The target was a MarR family transcriptional regulator from Alphaproteobacteria.

Target sequence: MHMLGRLRAKHFYTPVMADRAMDVMLSLFVGELQSSPVSDTALAVGNMLSPEEATAVIDRLVQAGLVAVSGEEPERRTVGLTPLGSARMRSYVSDYPDV

Starting minibinder: SRRERRLRRRLRRLYRALERGEITQQQLLDAVIAILERIARIPDEEAREASLDVVGDFLIGFIRNPRKLAVQVYRQNLRNN

A model of the two together, with the target as the first chain:
């Protein structure tokens, strides 16, 4: 029920922002599975986030220990799942029924 | 408009290529970024905004189903490993 815990965090002012963090995690999981690093610019565009919003989501995920960032320049960084983040995404995807 | 219809067809082909495993998510998003850069250079504001709306509609559809894509890719990896 990990992702329901994220949705319960919708008591953060707007459920859309909670869904955005989950969508970012899903994007990173796909990138991991495809062995294709994901840039912070691609994450922002693919999730329809401004650069500022994408940074905020990524920072929260880093603080939670789920995501790590490579590089120091904005828009030149790649983002990846930590071992904890990867394990949580595998559990989430494995627990959901076929869609 | 002809520009909008062509753009919709191109985005649809990119998404289907991603679904078939012919391109990666990063490759698709790099193509979208390049499209956005070209749109930013359209001088006519109405044409530019219409083209942005097409990309926006595509991205909304893309992010609406990120779980489905992740499940598909995950299951493919399980079969191959």
């Amino acid at each position: 029920m990990h992702m329901l815990g994220r949705l319960r965090a919708k008591h953060f002012y707007t459920p859309v922002m909670a869904d955005r963090a989950m969508d970012v995690m899903l994007s990173l999981f796909v990138g991991e599975l495809q062995s294709s690093p994901v840039s912070d610019t691609a994450l922002a565009v693919g999730n329809m986030l401004s650069p500022e919003e994408a940074t905020a989501v990524i920072d929260r995920l880093v603080q939670a220990g789920l995501v790590a960032v490579s590089g120091e320049e904005p828009e030149r960084r790649t983002v990846g799942l930590t071992p904890l983040g990867s394990a949580r995404m595998r559990s989430y995807v494995s627990d959901y029924p076929d869609v | 408009s002809r520009r909008e219809r062509r753009l919709r067809r191109r985005l649809r082909r990119l998404y289907r290529a991603l679904e078939r495993g012919e391109i990666t998510q990063q490759q698709l998003l790099d193509a979208v970024i390049a499209i956005l850069e070209r749109i930013a250079r359209i001088p006519d504001e109405e044409a530019r905004e219409a083209s942005l709306d097409v990309v926006g509609d595509f991205l909304i559809g893309f992010i609406r189903n990120p779980r489905k894509l992740a499940v598909q890719v995950y299951r493919q990896n399980l079969r191959n490993n």

All structures here were computed, and every gain, loss or tie in binding is a prediction rather than a measurement.

## Round 1

L59W+R75K changed two residues in the binder's third helix. Leu59 had packed against target Met48, and Arg75 had formed a salt bridge with target Asp98. The pair was predicted to weaken binding greatly, and the starting sequence remained the working design.

Trp59 reached target Phe12, Val45, Gly46 and Met48, while Lys75 only grazed Asp98. The lost salt bridge, or the difficulty of seating a bulky ring, may have outweighed the added contacts.

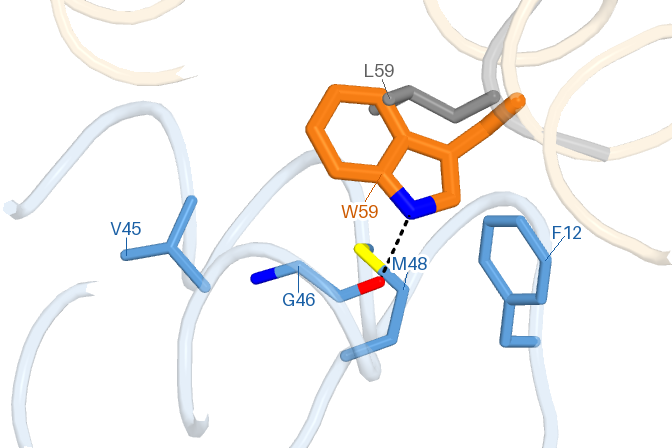
L59W near target Phe12, Val45, Gly46 and Met48, with the old binder laid onto the new pose (old side chain gray, new orange, target residues blue). Only one of the repeated predictions is pictured each time, with dashes for its possible hydrogen bonds; the description keeps to bonds found in a majority of the models.

## Round 2

In I60A+N77Y, binder Ile60 had rested on target Met48, and Asn77 had touched target Leu33 and hydrogen-bonded to its backbone. The variant scored above the starting sequence and became the working design.

Ala60 made little contact with Met48, and Tyr77 packed on Leu33 without the hydrogen bond. Less crowding at 60 or a broader nonpolar face at 77 could have helped, but the two were not tested apart.

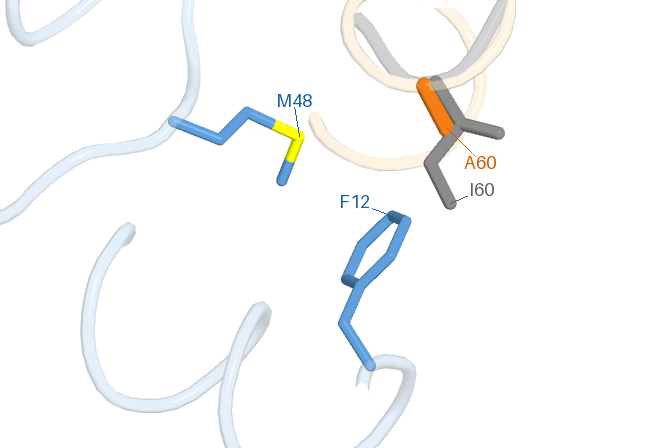
I60A beside target Phe12 and Met48, with the old binder laid onto the new pose.

## Round 3

L18Q+R75K replaced binder Leu18, which only brushed target Gln34, and Arg75, the salt-bridge partner of target Asp98. A weaker binder was expected, and both changes were dropped.

Gln18 had no steady target contact, and Lys75 again failed to form the bridge. Lysine keeps the charge but lacks arginine's reach and forked hydrogen-bonding tip, which may matter here.

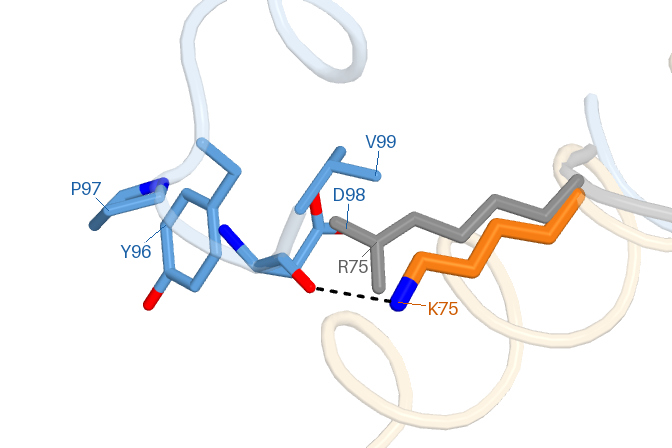
R75K with target Tyr96, Pro97, Asp98 and Val99.

## Round 4

A60P+P66N altered binder Ala60, in light contact with target Met48, and Pro66, which lay against target Leu26. This scored far below the working design and was discarded.

The complex could not be placed reliably, so no new contacts could be read. Proline lacks the backbone NH that a helix needs, making a disturbed third helix at position 60 a plausible cause.

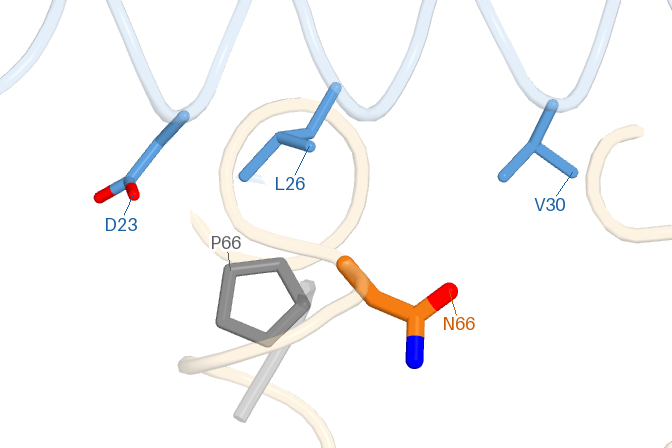
P66N near target Asp23, Leu26 and Val30, with the variant laid onto the earlier design's pose.

## Round 5

Next came Q25V+A70L. Binder Gln25 had packed on target Ser27 and Val30 and hydrogen-bonded to Ser27 and Gln34. Ala70 sat lightly against target Leu26, Phe29, Val30, Leu33 and Val93. Binding was predicted to weaken sharply, and neither change was kept.

No dependable binding arrangement emerged. Valine cannot make glutamine's side-chain hydrogen bonds, and leucine may have overfilled the space around 70.

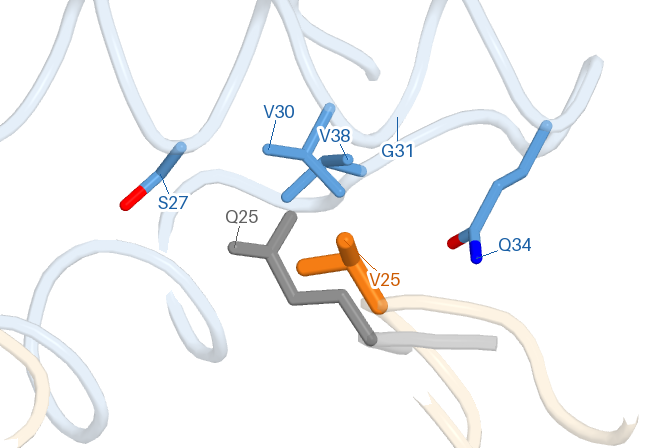
Q25V with target Ser27, Val30, Gly31, Gln34 and Val38.

## Round 6

F62L+Y74I removed two aromatic rings from the binder. Phe62 had skimmed target Gly46, whereas Tyr74 had packed on target Phe29, Leu33, Arg90 and Val93. The variant was expected to be a much weaker binder and was set aside.

Its position on the target was uncertain. The shorter, branched isoleucine probably could not cover Tyr74's patch, though losing Phe62 may also have contributed.

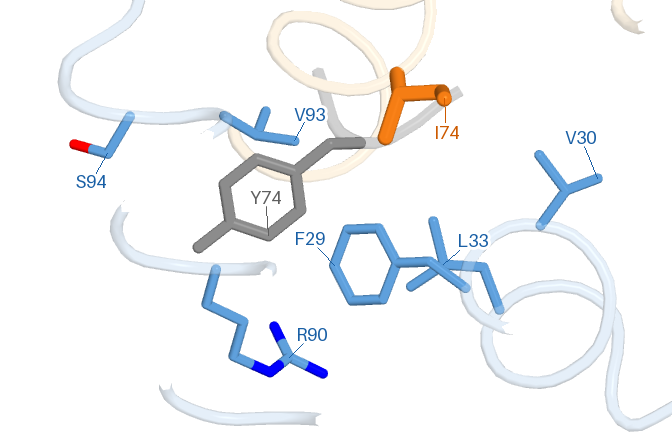
Y74I among target Phe29, Val30, Leu33, Arg90, Val93 and Ser94.

## Round 7

I33V+D53E shortened binder Ile33, which packed on target Val45, and lengthened Asp53, which formed a salt bridge with target Lys10. It scored below the working design, which stayed in place.

Val33 only grazed target Thr41 and Val45, and Glu53 lost steady contact. Both changes conserved chemistry, so side-chain length seemed to matter at one or both sites.

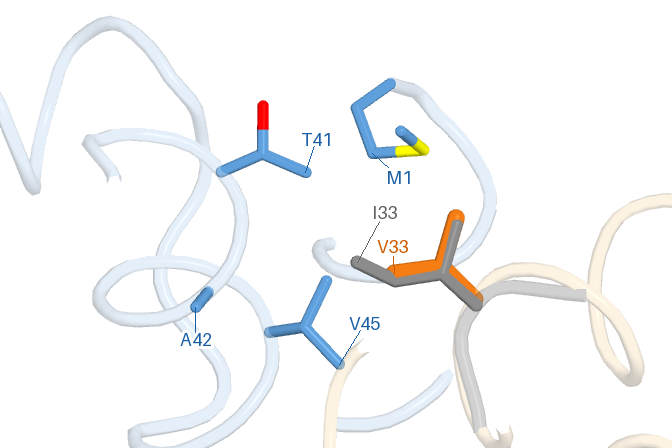
I33V near target Met1, Thr41, Ala42 and Val45.

## Round 8

P66N+A70F changed binder Pro66, on target Leu26, and Ala70, at the edge of the neighboring hydrophobic patch. The combination was predicted to weaken binding and was not retained.

Asn66 made only faint contact with target Asp23, Leu26 and Ser27, while Phe70 packed on Leu26 and Val30. A polar amide may have suited Leu26 poorly, or the ring may have wedged the helix away from its best fit.

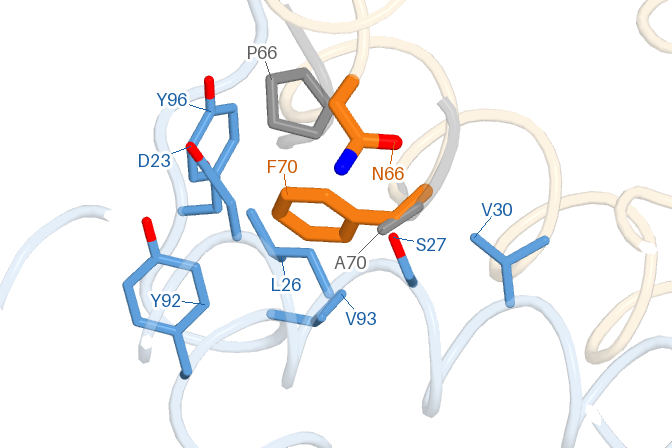
A70F and P66N with target Asp23, Leu26, Ser27, Val30, Tyr92, Val93 and Tyr96.

## Round 9

Before Q26N+F62L, binder Gln26 hydrogen-bonded to the backbone and side chain of target Ser39, and Phe62 lightly touched target Gly46. The resulting binder was expected to be weaker, so the working design stood.

Asn26 bonded to target Ser36 and Pro37 instead, and Leu62 had no steady contact. Binder Thr24 also lost its hydrogen bond to Ser36. The shorter amide may have rearranged this polar network unfavorably.

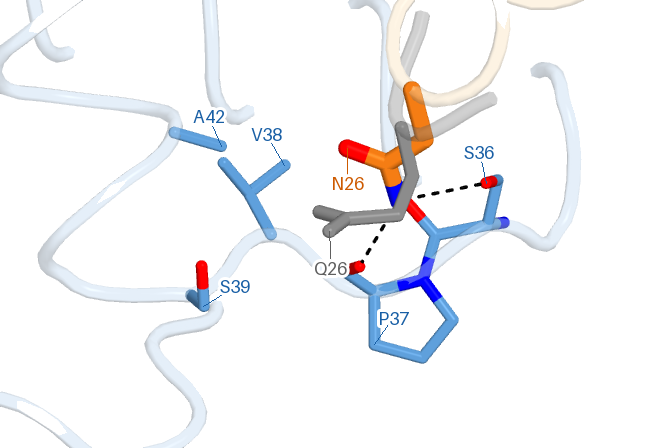
Q26N beside target Ser36, Pro37, Val38, Ser39 and Ala42.

## Round 10

L52F+P66M replaced binder Leu52, which packed on target Met3 and Leu7, and Pro66, which packed on target Leu26. The pair was predicted to strengthen binding, and both changes entered the working design.

Phe52 had no steady target contact, while Met66 kept Leu26. Binder Phe62 and Ile63 now packed on target Gly46, and Gln25 gained a hydrogen bond to target Ser27. Methionine may have made the helix more regular while preserving the nonpolar contact that asparagine lacked, though its effect was not isolated.

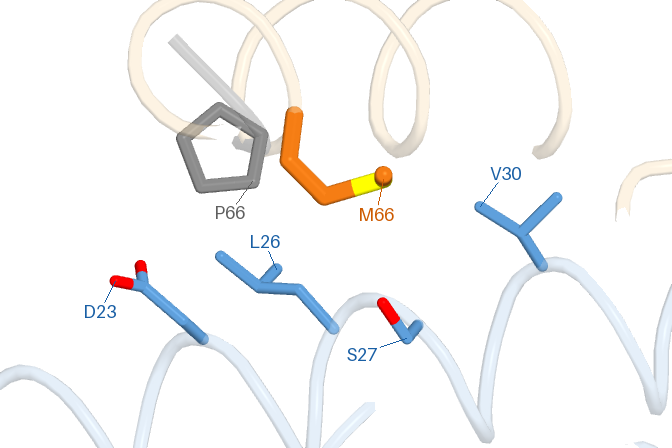
P66M with target Asp23, Leu26, Ser27 and Val30.

## Round 11

L59F+Y77L involved binder Leu59, on target Met48, and Tyr77, on target Leu33. The variant fell far below the working design in score and was dropped.

Leu77 still packed on Leu33. Phe59 spread across target Leu7, Val45, Gly46 and Met48, but binder Ile63 lost Gly46. As with tryptophan, a ring at 59 may have added contacts at the cost of the surrounding fit.

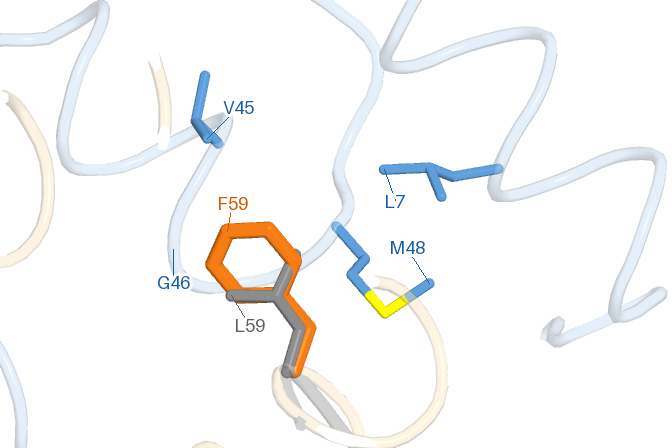
L59F near target Leu7, Val45, Gly46 and Met48, with the old binder laid onto the new pose.

## Round 12

I23V+A60G trimmed two binder residues with marginal contacts, loop residue Ile23 near target Gln34 and Ala60 near target Met48. Predicted binding was essentially unchanged, and the working design was kept.

Val23 hydrogen-bonded to Gln34 through its own backbone, and Gly60 stayed in light contact with Met48. Neither trimmed group appeared to contribute much.

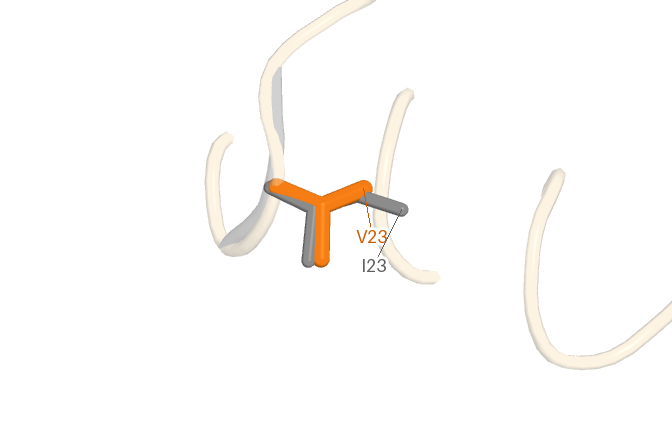
I23V, with the old binder laid onto the new pose and no target residue close enough to be drawn.

## Round 13

I23T+L59W again changed binder Ile23, beside target Gln34, and Leu59, on target Met48. A much weaker binder was expected, and the pair was discarded.

Thr23 made the same backbone bond as valine had. Trp59 packed on target Leu4, Leu7, Val45 and Met48, while the binder lost Thr24's hydrogen bond to target Ser36 and Ile63's contact with target Gly46. Large predicted losses had now accompanied a ring at 59 alongside different partner changes, pointing to its bulk.

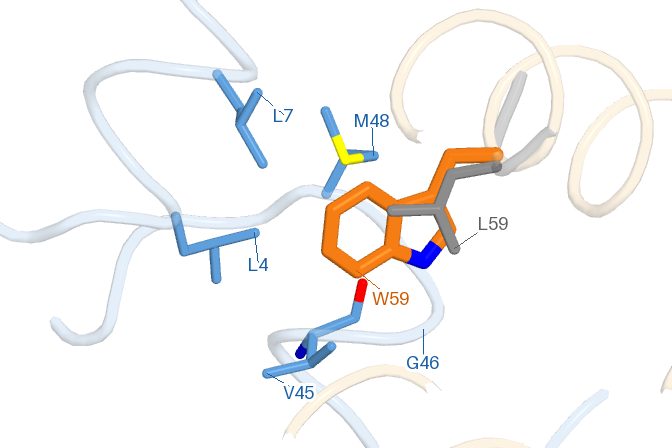
L59W with target Leu4, Leu7, Val45, Gly46 and Met48, the old binder laid onto the new pose.

## Round 14

I23N+Q26H+A70Y+Y74L spanned the binder's loop and two helices. Ile23 had brushed target Gln34, Gln26 had bonded to target Ser39, and Ala70 and Tyr74 had shared the patch around target Phe29, Leu33 and Val93. The set was predicted to weaken binding greatly and was not adopted.

Asn23 still brushed Gln34, but His26 lost the Ser39 bonds. Tyr70 packed on target Leu26, Ser27 and Val30, and Leu74 stayed in the patch but lost target Arg90. Lost hydrogen bonds, crowding at 70 and the smaller residue at 74 could all have contributed.

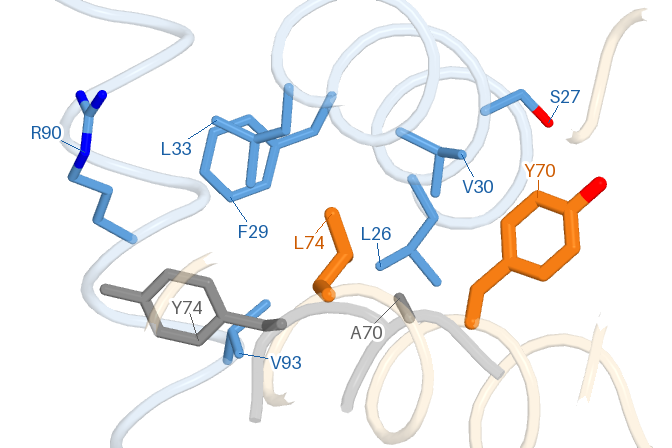
Y74L and A70Y among target Leu26, Ser27, Phe29, Val30, Leu33, Arg90 and Val93.

## Round 15

L18K+R67K placed lysines at binder Leu18, which grazed target Gln34, and Arg67, which packed on target Tyr92 and Tyr96 and hydrogen-bonded to Tyr92. It scored far below the working design and went no further.

Lys18 remained peripheral, and Lys67 left both tyrosines for target Leu26. Arginine's flat guanidinium group can lie against aromatic rings while donating hydrogen bonds, a role lysine probably filled poorly.

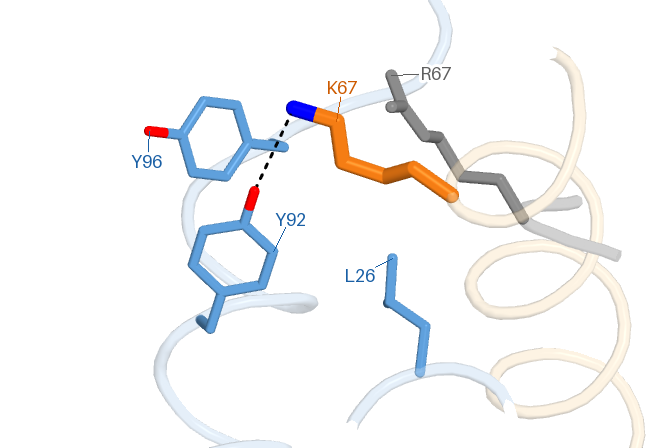
R67K near target Leu26, Tyr92 and Tyr96.

## Round 16

With I23H+V71W, the binder exchanged Ile23, near target Gln34, and Val71, which packed on target Val93. The variant scored about level with the working design and did not replace it.

His23 made the backbone bond to Gln34. Trp71 added target Tyr96, but binder Arg67 lost its hydrogen bond to target Tyr92, so the effects may have canceled.

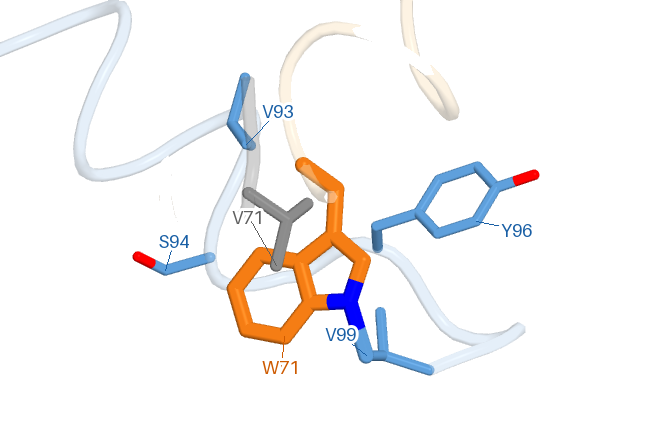
V71W with target Val93, Ser94, Tyr96 and Val99.

## Round 17

V71T+Y77F added a hydroxyl at binder Val71, on target Val93, and removed one from Tyr77, on target Leu33. No real change in binding was expected, and the working design stood.

Both new residues kept those contacts. Position 71 seemed tolerant of size and polarity, and the hydroxyl at 77 seemed dispensable.

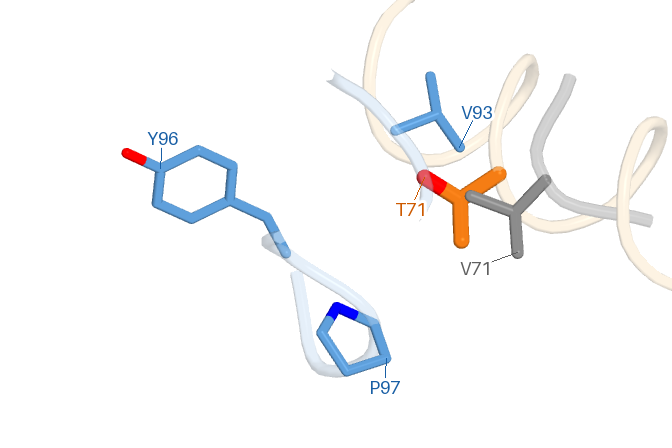
V71T beside target Val93, Tyr96 and Pro97.

## Round 18

In F52M+V73F+Q76R+Y77N, binder Phe52 and Gln76 had lacked steady target contacts, while Val73 and Tyr77 had both packed on target Leu33. Together the changes were predicted to strengthen binding, and all were carried into the working design.

Met52 recovered target Met3 and Leu7, and Phe73 covered target Val30, Leu33 and Gln34. Asn77 restored its hydrogen bond to the Leu33 backbone, while Arg76 found no steady partner. Better nonpolar packing at 52 and 73 was a plausible explanation, but no single change could be credited.

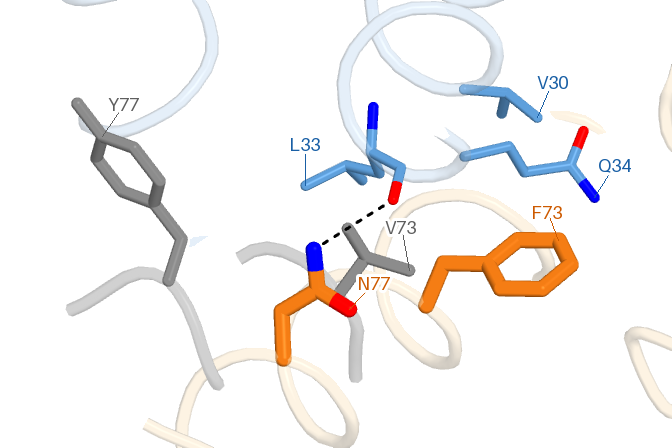
V73F and Y77N with target Val30, Leu33 and Gln34.

## Round 19

L36I+A60S+I63E+A70L changed binder Leu36, lightly touching target Leu4 and Val45, and Ala60, now on target Phe12. It also replaced Ile63, packed on target Phe12, Asp23, Asn47 and Met48, and Ala70, at the hydrophobic patch. The variant was expected to be a far weaker binder and was dropped.

Ile36 only grazed Val45, Ser60 lost Phe12, and Glu63 traded its packing for a negative charge near Asp23. Leu70 packed on target Phe29, Val30 and Val93, but binder Met66 and Arg67 lost contacts. Charge repulsion and crowding were both likely contributors.

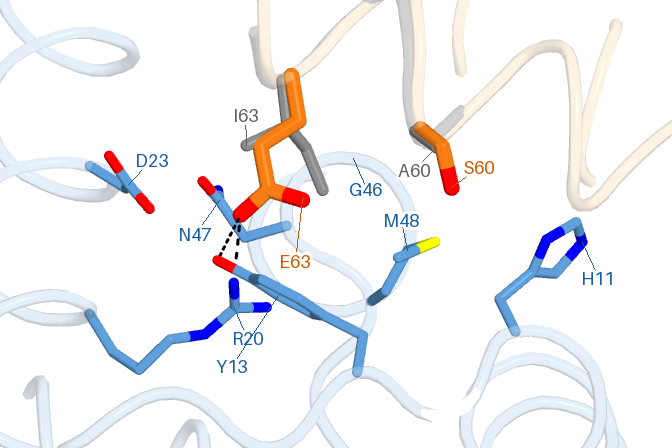
I63E and A60S near target His11, Tyr13, Arg20, Asp23, Gly46, Asn47 and Met48.

## What the predictions favor

The best design came from round 18 and carried L52M+I60A+P66M+V73F+Q76R relative to the start. It scored far above the starting sequence, with a confidently modelled interface.

Final sequence: SRRERRLRRRLRRLYRALERGEITQQQLLDAVIAILERIARIPDEEAREASMDVVGDFLAGFIRNMRKLAVQFYRRNLRNN

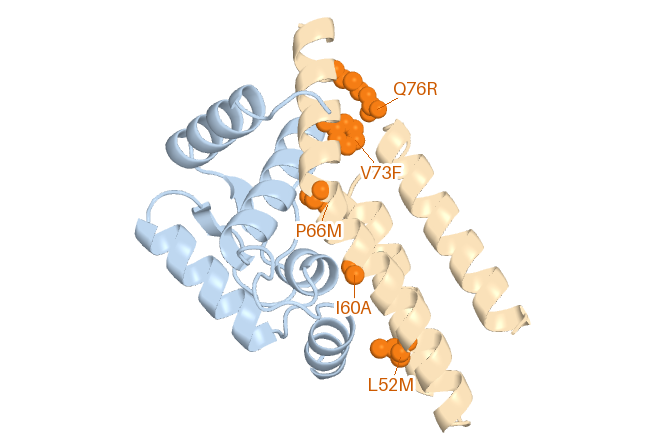
The final complex, with the target pale blue, the binder pale orange and side chains that differ from the start as orange spheres.

Because changes always came in groups, preferences at single positions are inferences. The predictions favor a largely nonpolar face on the binder's third helix, with Met66, Phe73 and Tyr74 covering target Leu26, Phe29, Val30, Leu33 and Val93. Medium-sized aliphatic side chains suit binder positions 52, 59 and 63, facing target Met3, Leu7, Phe12 and Met48, as does Ile33 against target Val45. Positions 60 and 70 appear to suit small residues, while 23 and 71 tolerate variety.

Around that face, the predictions favor polar groups of particular length and shape: binder Gln25 and Gln26 for target Ser27 and Ser39, Asp53 for target Lys10, Arg67 for target Tyr92, and Arg75 for target Asp98. They argue against rings at 59, bulk at 70, proline at 60, a negative charge at 63, smaller aliphatic residues at 62 or 74, and lysine in place of either arginine. Extra contacts alone often failed to improve predicted binding, especially when neighboring contacts were lost.